# Reading a nanobody's interface, one mutant at a time

The target is a helix-turn-helix transcriptional regulator from Bacillaceae.

Target sequence: MECYVNTWIDKRGYKKKWLADQLGVSDNVFSRWVNGRSIPSLENALRLAAILECRVEDLWKLSK

Starting nanobody, numbered sequentially along the chain: QVQLQESGGGSVQAGGSLRLSCVASGSDISSLSIDWYRQAPGKQRELVAGIARTGTINYGDFVKGRFTISRDNAKNTVYLQMDSLKPEDTAVYYCAALLIESRGGVERYWGHGTQVTVSS

This is the structural model for those sequences.
Amino acid sequence: MECYVNTWIDKRGYKKKWLADQLGVSDNVFSRWVNGRSIPSLENALRLAAILECRVEDLWKLSK
Amino acid sequence: QVQLQESGGGSVQAGGSLRLSCVASGSDISSLSIDWYRQAPGKQRELVAGIARTGTINYGDFVKGRFTISRDNAKNTVYLQMDSLKPEDTAVYYCAALLIESRGGVERYWGHGTQVTVSS
């Protein structure tokens, strides 16, 4: 699975700590999503995509 | 429906100060995350500052300590204090509200914008 969350965070100008706070997760949990070490729940993926003003499939893509 | 109204924009000389206000109606501001964005002609909208409903604050990198965001729940208002203004700060400034419901989705609401012009 390929992760593009960091690209979209930078594009929108947000800080990771701020986004983690919006989703009610720890900085450590959020960092693991960004670096591809874990995958958020579907609910949190949808919320993150909405906050970043993109689609879930813009953030995570299956490897070819 | 959340409605947002910006005010406090205007023209100032470089090095001057302005305070922008964002007044919310239709929801308590304590339930919202409020961001300030700006957009200059021909440029992409960029995040200036944000304050979460929890009080966590975020600033865009270009701010470099010149701007301060704050919230007054009694007045249902978020402020952006802008000090040491530069001509490159010239833009329309928008406030935006983010409503994240515990059992629902995410909703975003925009104000109409207020013009800030900084003369060299």
């Amino acid at each position: 699975m390929e992760c593009y969350v960091n690209t979209w965070i930078d594009k929108r100008g947000y800080k990771k700590k701020w986004l983690a706070d919006q989703l009610g997760v720890s900085d450590n949990v959020f960092s693991r999503w960004v670096n591809g070490r874990s995958i958020p729940s579907l609910e949190n993926a949808l919320r993150l995509a909405a906050i970043l003003e993109c689609r879930v499939e813009d953030l995570w893509k299956l490897s070819k | 429906q959340v409605q947002l109204q910006e005010s406090g924009g205007g023209s100032v000389q470089a090095g001057g100060s302005l305070r922008l206000s964002c007044v919310a109606s239709g929801s308590d501001i304590s339930s919202l995350s409020i961001d300030w964005y700006r957009q200059a002609p021909g440029k992409q909208r960029e995040l200036v500052a944000g304050i979460a409903r929890t009080g966590t604050i975020n600033y865009g990198d270009f701010v470099k300590g010149r701007f301060t965001i704050s919230r007054d729940n009694a007045k249902n208002t978020v402020y952006l204090q802008m000090d040491s203004l530069k001509p490159e700060d010239t833009a329309v400034y928008y406030c935006a509200a983010l409503l994240i419901e515990s059992r629902g989705g995410v909703e975003r609401y925009w104000g109409h914008g207020t013009q800030v012009t900084v003369s060299s």

Every structure and every binding outcome here is a computer prediction drawn from modelled interfaces; none has been measured.

## 1. CDR3, positions 98 and 100

Does Leu98→Trp + Ile100→Leu make this binder a better binder?

Result: No, a worse one is predicted, so the starting design stays the best design so far. Before the change, binder Leu98 packs against target Ile51 and binder Ile100 against target Gln22. The mutant's interface is not modelled clearly enough to show what replaces these contacts. The larger Trp may fit poorly, but the pair cannot be separated.

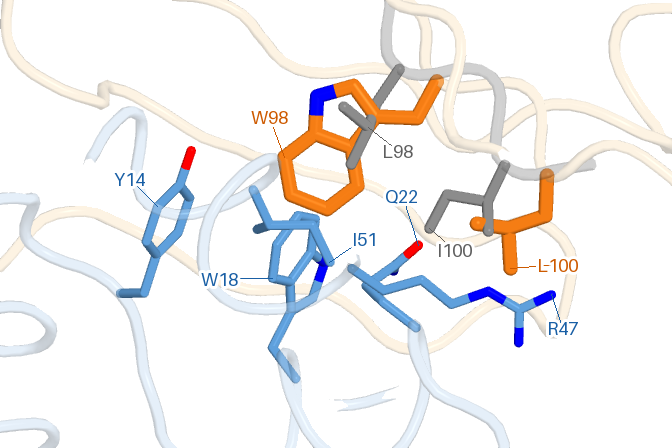
Leu98→Trp and Ile100→Leu in the binder, old side chains gray and new ones orange, with target Tyr14, Trp18, Gln22, Arg47 and Ile51 in blue. Here and below, any dashes link polar atoms that lie close in one sampled model; the discussion ignores those that don't recur across predictions.

## 2. CDR3, positions 100 and 101

What happens to affinity for the target when Ile100→Phe + Glu101→Leu is introduced into the binder?

Result: Predicted affinity holds steady, and the mutant is set aside. Phe100 keeps the contact with target Gln22 and adds one with target Ile51. Against that, backbone hydrogen bonds from binder residues 101 and 102 to target Arg47 disappear, as does Val106's packing on Ile51. Gains and losses probably offset each other.

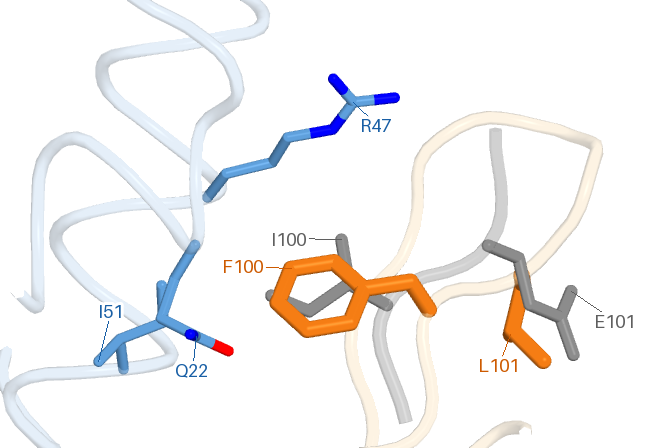
Ile100→Phe and Glu101→Leu, with target Gln22, Arg47 and Ile51.

## 3. CDR3, positions 104 and 108

Could you kindly advise me whether Gly104→Glu + Arg108→Ile weakens or strengthens the grip of this binder on the target?

Result: It weakens it, by a large predicted margin, and is not kept. In the best design so far, Arg108 forms a salt bridge with target Glu53 and hydrogen bonds to target Tyr14 and the backbone of Ile51. Gly104 offers a backbone hydrogen bond to target Arg47. Uncharged Ile cannot form that salt bridge, a likely part of the loss, though the new pose is unclear and Glu104 may share the blame.

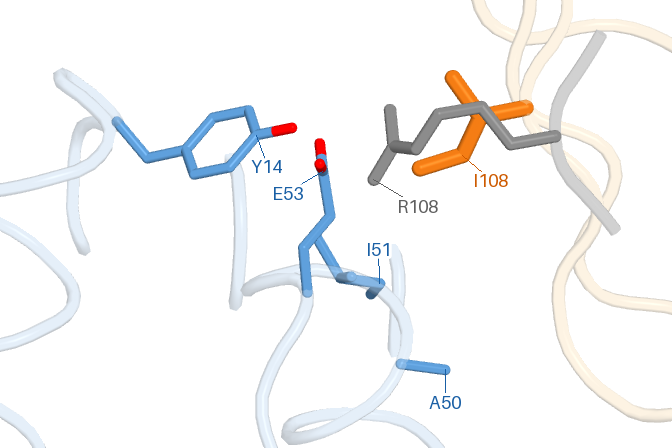
Arg108→Ile, with target Tyr14, Ala50, Ile51 and Glu53.

## 4. CDR3, position 101

Evaluate the effect of Glu101→Ser on the affinity of the binder for the target.

Result: No discernible effect on affinity is predicted, and Glu101 stays. It reaches target Arg47 through its backbone, not its acidic side chain. Ser101 holds no lasting contact, yet the prediction does not move, which suggests that this single hydrogen bond contributes little.

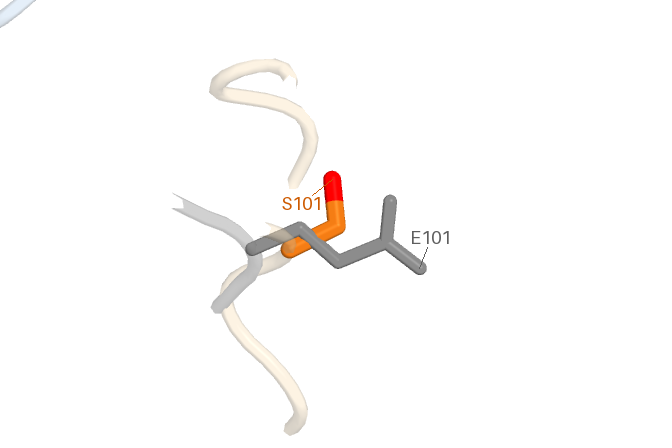
Glu101→Ser, with no target residue close enough to be drawn.

## 5. CDR1, position 28

thinking about Asp28→Ser for the binder. worth it?

Result: Not for binding; no change is expected, and the substitution is not carried forward. Neither the acidic Asp nor the small, uncharged Ser makes a lasting contact with the target. Position 28 appears to lie outside the working interface, which would explain its indifference.

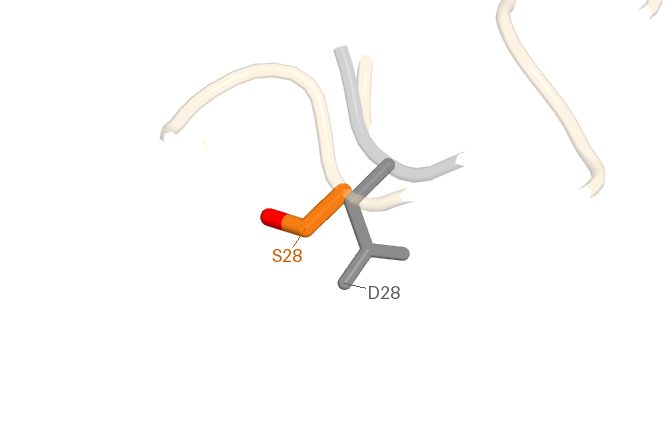
Asp28→Ser, with no target residue close enough to be drawn.

## 6. CDR1 and CDR2, positions 35, 52, 54 and 58

Does Asp35→Phe + Ala52→Gly + Thr54→Ser + Asn58→Leu sacrifice binding strength?

Result: No, predicted strength improves, and all four substitutions are carried forward. Asp35 touches target Trp18; Phe35 packs on both Trp18 and target Tyr14. Asn58 hydrogen-bonds to the backbone of target Lys15, whereas Leu58 gives that up to pack on Tyr14 and Trp18. Ser54 keeps Thr54's hydrogen bond to target Asp21, and residue 52 stays at the edge. More nonpolar surface against two aromatic residues is a plausible reason, but the four are not tested apart.

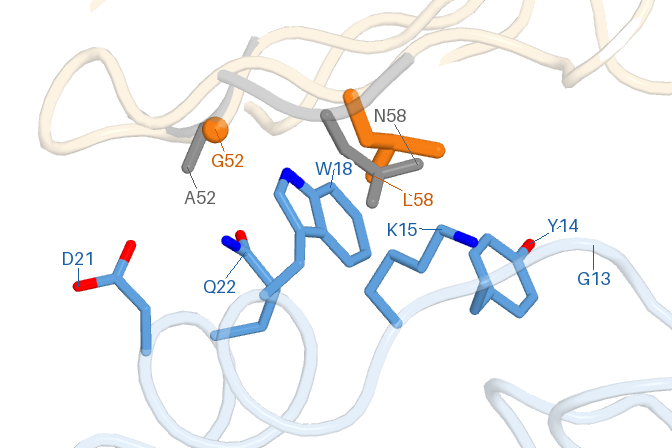
Asn58→Leu and Ala52→Gly, with target Gly13, Tyr14, Lys15, Trp18, Asp21 and Gln22.

## 7. CDR3, position 100

Does Ile100→Thr make this binder a better binder?

Result: No, a worse one is predicted, and Ile100 stays. In the best design so far it packs on target Gln22 and Ile51. Thr100 leaves both and rests on target Arg47 instead, while Val106 also loses Ile51. Thr is smaller and more polar than Ile, so it probably fills this nonpolar contact less well.

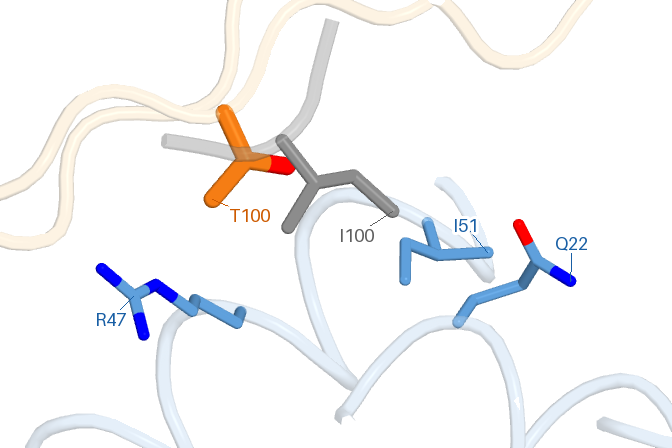
Ile100→Thr, with target Gln22, Arg47 and Ile51.

## 8. CDR2, positions 52 and 56

What happens to affinity for the target when Gly52→Phe + Thr56→Met is introduced into the binder?

Result: Affinity is predicted to fall, and the mutant is dropped. Gly52 only grazes target Trp18 and Gln22, while Thr56 hydrogen-bonds to target Asp21 with its side chain and to Trp18 with its backbone. Met has no hydroxyl to keep the Asp21 bond, and Phe is far bulkier than Gly. Either could matter; the new contacts are not resolved.

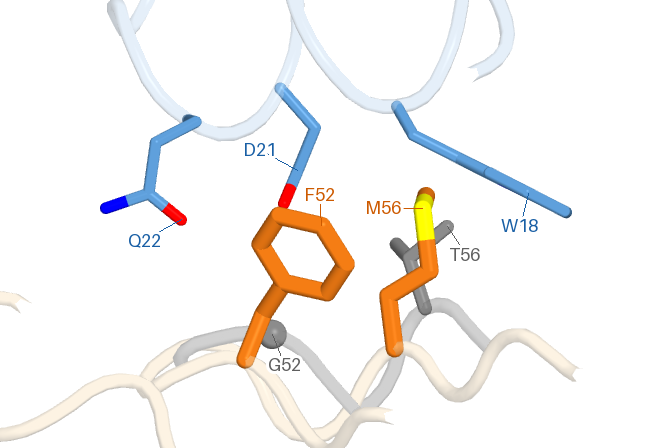
Thr56→Met and Gly52→Phe, with target Trp18, Asp21 and Gln22.

## 9. CDR2 and CDR3, positions 53, 54, 106 and 108

Could you kindly advise me whether Arg53→Gly + Ser54→Phe + Val106→Pro + Arg108→Gln weakens or strengthens the grip of this binder on the target?

Result: It weakens it greatly, by prediction, and none of the four is kept. The original side chains do varied work: Arg53 hydrogen-bonds to the backbone of target Gln22, Ser54 to target Asp21, Val106 packs on target Arg47, Ala50 and Ile51, and Arg108 pairs with target Glu53. Removing two positive charges and a hydroxyl likely costs polar contacts, but no single culprit can be named from an unclear pose.

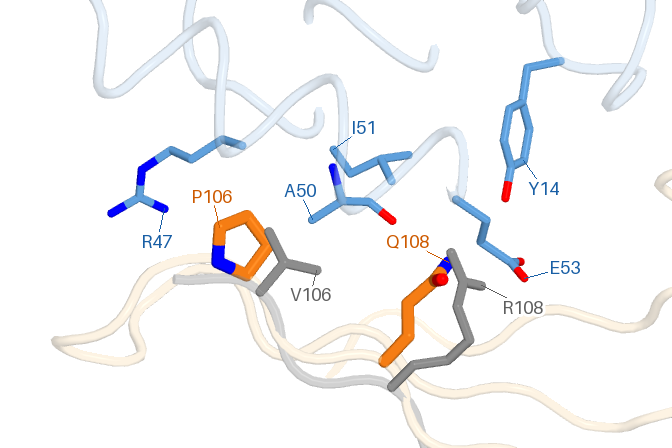
Arg108→Gln and Val106→Pro, with target Tyr14, Arg47, Ala50, Ile51 and Glu53.

## 10. CDR3, positions 100, 101, 104 and 108

Evaluate the effect of Ile100→Tyr + Glu101→Gln + Gly104→Glu + Arg108→Lys on the affinity of the binder for the target.

Result: Affinity decreases in the prediction, and the best design so far is unchanged. Ile100 had packed on target Gln22 and Ile51, residues 101 and 104 had given backbone hydrogen bonds to target Arg47, and Arg108 had held target Glu53 and the backbones of Ala50 and Ile51. Lys108 retains the positive charge, so charge alone does not rescue the mutant. The modelled contacts are too uncertain to say more.

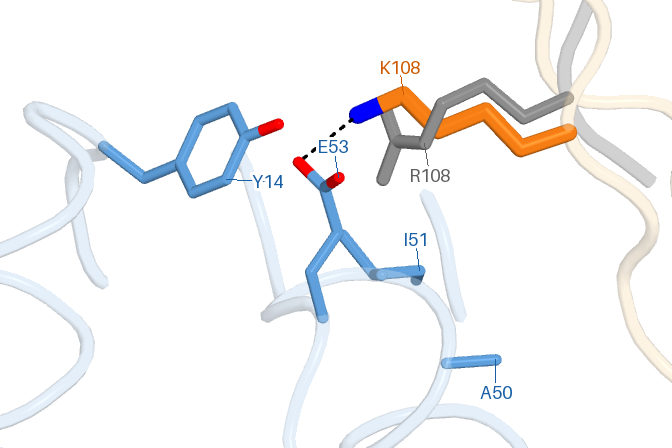
Arg108→Lys, with target Tyr14, Ala50, Ile51 and Glu53.

## 11. CDR3, position 101 again

thinking about Glu101→Gly for the binder. worth it?

Result: Not for binding; no change is expected, and Glu101 remains. Gly101 still makes the backbone hydrogen bond to target Arg47, although neighbouring Ser102 loses its own. Taking away the whole side chain costs nothing visible, presumably because that side chain was not touching the target.

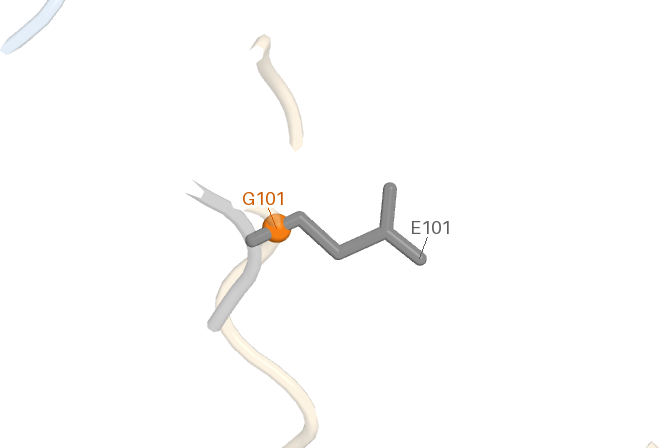
Glu101→Gly, with no target residue close enough to be drawn.

## 12. CDR3, an amide at position 101

Does Glu101→Asn sacrifice binding strength?

Result: No, strength is predicted to be preserved, though the substitution is not adopted. Here the backbone hydrogen bonds to target Arg47 from both residue 101 and Ser102 vanish. The unchanged prediction suggests that these bonds are minor contributors.

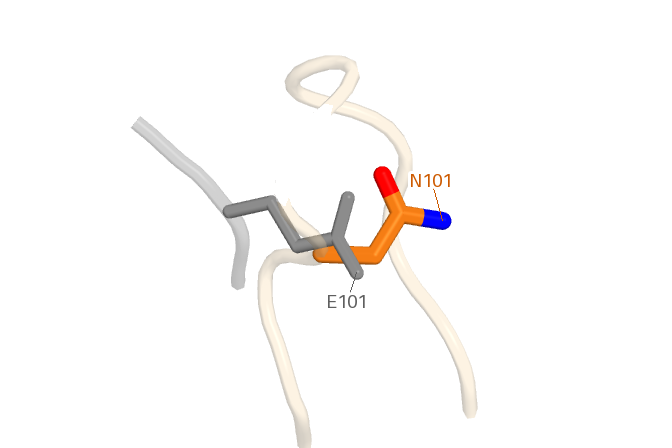
Glu101→Asn, with no target residue close enough to be drawn.

## 13. CDR3, a methyl group at position 101

Does Glu101→Ala make this binder a better binder?

Result: No, it's no different by prediction, and Glu101 is retained. Ala101 keeps the backbone hydrogen bond to target Arg47. Swapping a charged side chain for a small nonpolar one leaves the contact in place, as expected when the backbone does the work.

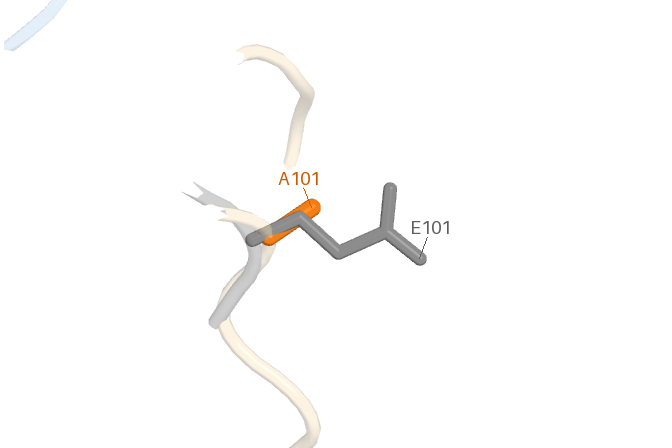
Glu101→Ala, with no target residue close enough to be drawn.

## 14. CDR2, position 57

What happens to affinity for the target when Ile57→Lys is introduced into the binder?

Result: Predicted affinity holds steady, and Ile57 stays. Both the nonpolar Ile and the charged Lys merely graze target Trp18. With so little contact at stake, a change of character probably has little to act on.

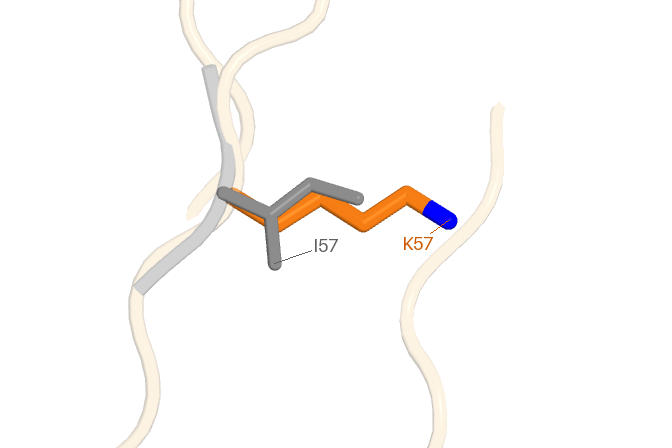
Ile57→Lys, with no target residue close enough to be drawn.

## 15. CDR1 and CDR3, positions 34 and 100

Could you kindly advise me whether Ile34→Val + Ile100→Phe weakens or strengthens the grip of this binder on the target?

Result: It strengthens it, by prediction, and both substitutions are carried forward. Phe100 packs on target Gln22 and Ile51, just as Ile100 did, and residue 34 has no lasting contact before or after. Several neighbouring contacts are actually lost, including Val106's packing on Ile51. The larger aromatic ring may fill the site better, but the contact changes do not clearly explain the gain.

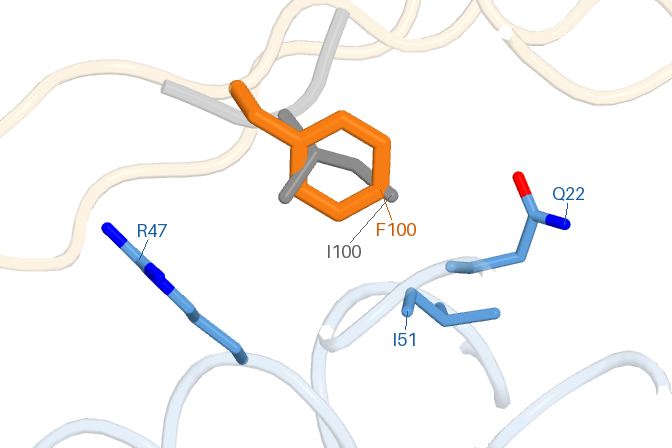
Ile100→Phe, with target Gln22, Arg47 and Ile51.

## 16. CDR2 and CDR3, positions 50, 53, 102 and 103

Evaluate the effect of Gly50→Ser + Arg53→Lys + Ser102→Tyr + Arg103→Asn on the affinity of the binder for the target.

Result: Affinity decreases in the prediction, and all four are discarded. Lys53 preserves Arg53's hydrogen bond to the backbone of target Gln22, and Ser50 gains packing on target Trp18. In CDR3, Tyr102 and Asn103 lose the light touches their predecessors had on target Arg47 and Glu43, and Glu101's backbone bond to Arg47 goes too. That bond seems minor elsewhere, so the cause stays open.

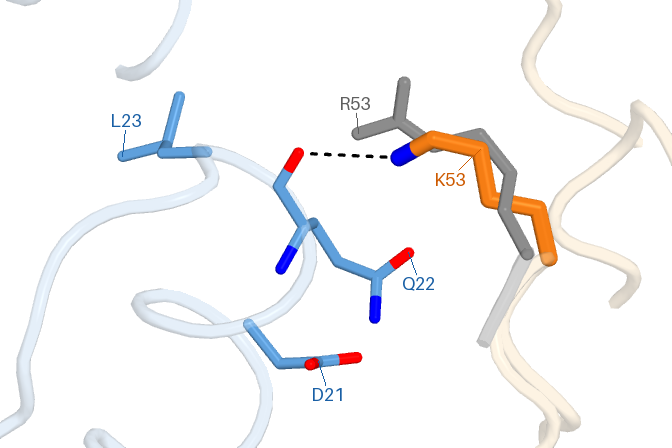
Arg53→Lys, with target Asp21, Gln22 and Leu23.

## 17. CDR2 and CDR3, positions 52 and 103

thinking about Gly52→Val + Arg103→Leu for the binder. worth it?

Result: Probably not; binding is predicted to fall sharply, and the mutant is rejected. Val52 packs on target Trp18 and Gln22, which Gly52 only brushed. Yet Phe35 loses target Tyr14, and Thr56 loses its backbone bond to Trp18 and its packing on target Asp21. Val's extra bulk may disturb these neighbours, although Arg103→Leu also removes a positive charge near target Glu43.

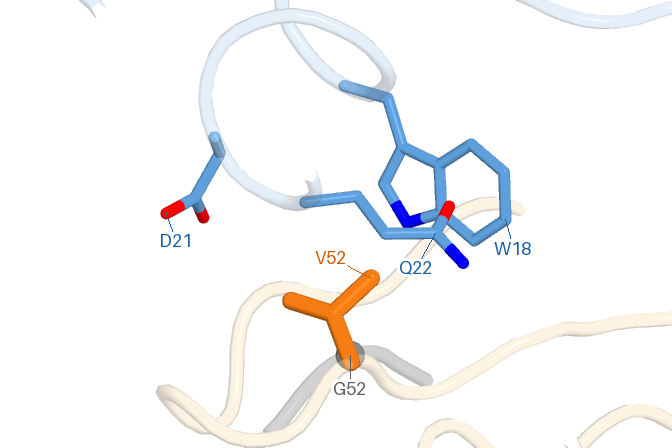
Gly52→Val, with target Trp18, Asp21 and Gln22.

## 18. CDR1, position 33

Does Ser33→Ile sacrifice binding strength?

Result: No, strength improves by a large predicted margin, and Ile33 is carried forward. Ser33 hydrogen-bonds to target Gln22; Ile33 packs on Gln22 and target Trp18 instead. Leu98 also gains target Ala50, and Phe100 gains Leu23 and Arg47. These come despite losing Arg108's salt bridge with Glu53 and Gly104's backbone bond to Arg47. A larger nonpolar side chain beside Trp18 is the likely benefit.

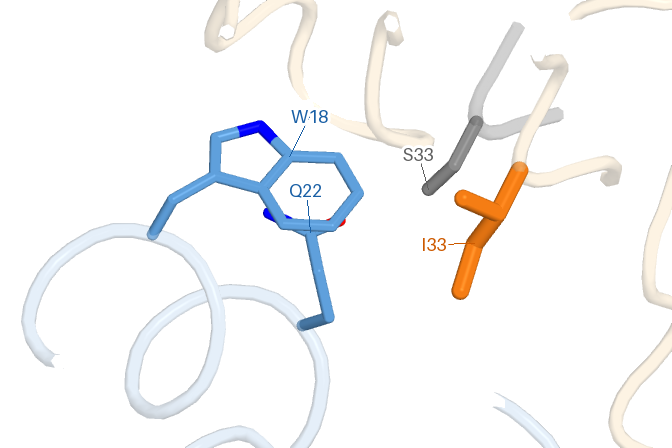
Ser33→Ile, with target Trp18 and Gln22.

## 19. CDR2 and CDR3, positions 58, 98, 100 and 104

Does Leu58→Glu + Leu98→Gln + Phe100→Asn + Gly104→Glu make this binder a better binder?

Result: No, a worse one is predicted, and none of the four is kept. Glu58 gains a salt bridge with target Lys15 but loses Tyr14. Gln98 and Asn100 add hydrogen bonds, while Gln98 gives up packing on target Ile51 and Asn100 gives up Leu23 and Ile51. The new polar contacts probably do not repay the lost nonpolar ones, though the shares are unknown.

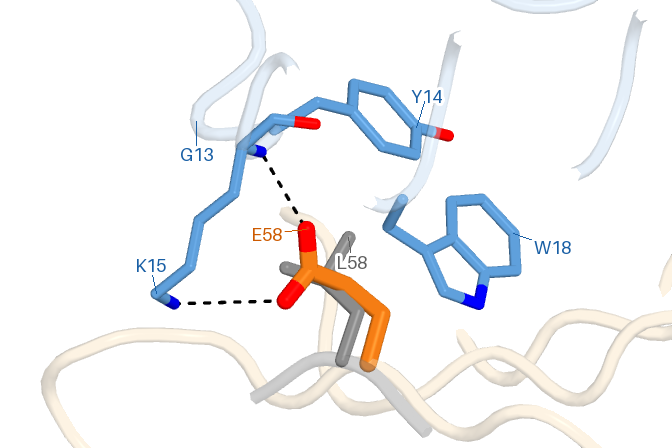
Leu58→Glu, with target Gly13, Tyr14, Lys15 and Trp18.

## The best design overall

The Ser33→Ile mutant is the overall best, predicted to bind far better than the starting design. It carries Ser33→Ile, Ile34→Val, Asp35→Phe, Ala52→Gly, Thr54→Ser, Asn58→Leu and Ile100→Phe.

Final sequence: QVQLQESGGGSVQAGGSLRLSCVASGSDISSLIVFWYRQAPGKQRELVAGIGRSGTILYGDFVKGRFTISRDNAKNTVYLQMDSLKPEDTAVYYCAALLFESRGGVERYWGHGTQVTVSS

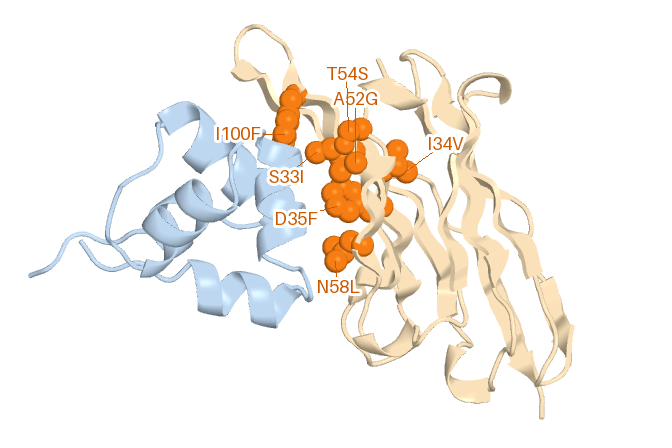
The whole final complex, target pale blue and binder pale orange, with side chains that differ from the start shown as orange spheres.

## What this target wants from a binder

The predictions favor a nonpolar surface over target Tyr14, Trp18 and Gln22, built from binder positions 33, 35 and 58. Ile33 has the clearest support, since it was tested alone; Phe35 and Leu58 arrived with other substitutions. In CDR3, position 100 favors a sizeable nonpolar side chain. Thr alone is predicted to be worse there, and Phe appears in the best design. Leu98 and Val106 add nonpolar contacts near target Ala50 and Ile51, and mutants that replace them fare worse, always in company.

Around this core, polar groups have specific jobs. Ser54 and Thr56 hydrogen-bond to target Asp21, Arg53 reaches the backbone of Gln22, and Arg45 pairs with Glu53. Arg108 is best left alone: Ile, Gln and Lys all appear in losing mutants, though never by themselves.

It seems wise to avoid bulk at position 52, where Phe and Val both accompany predicted losses, and Glu at 104, which appears in three losing mutants. Neither was isolated. Positions 28, 57 and 101 tolerate the single changes tried, so they offer room for other goals but little predicted gain in binding.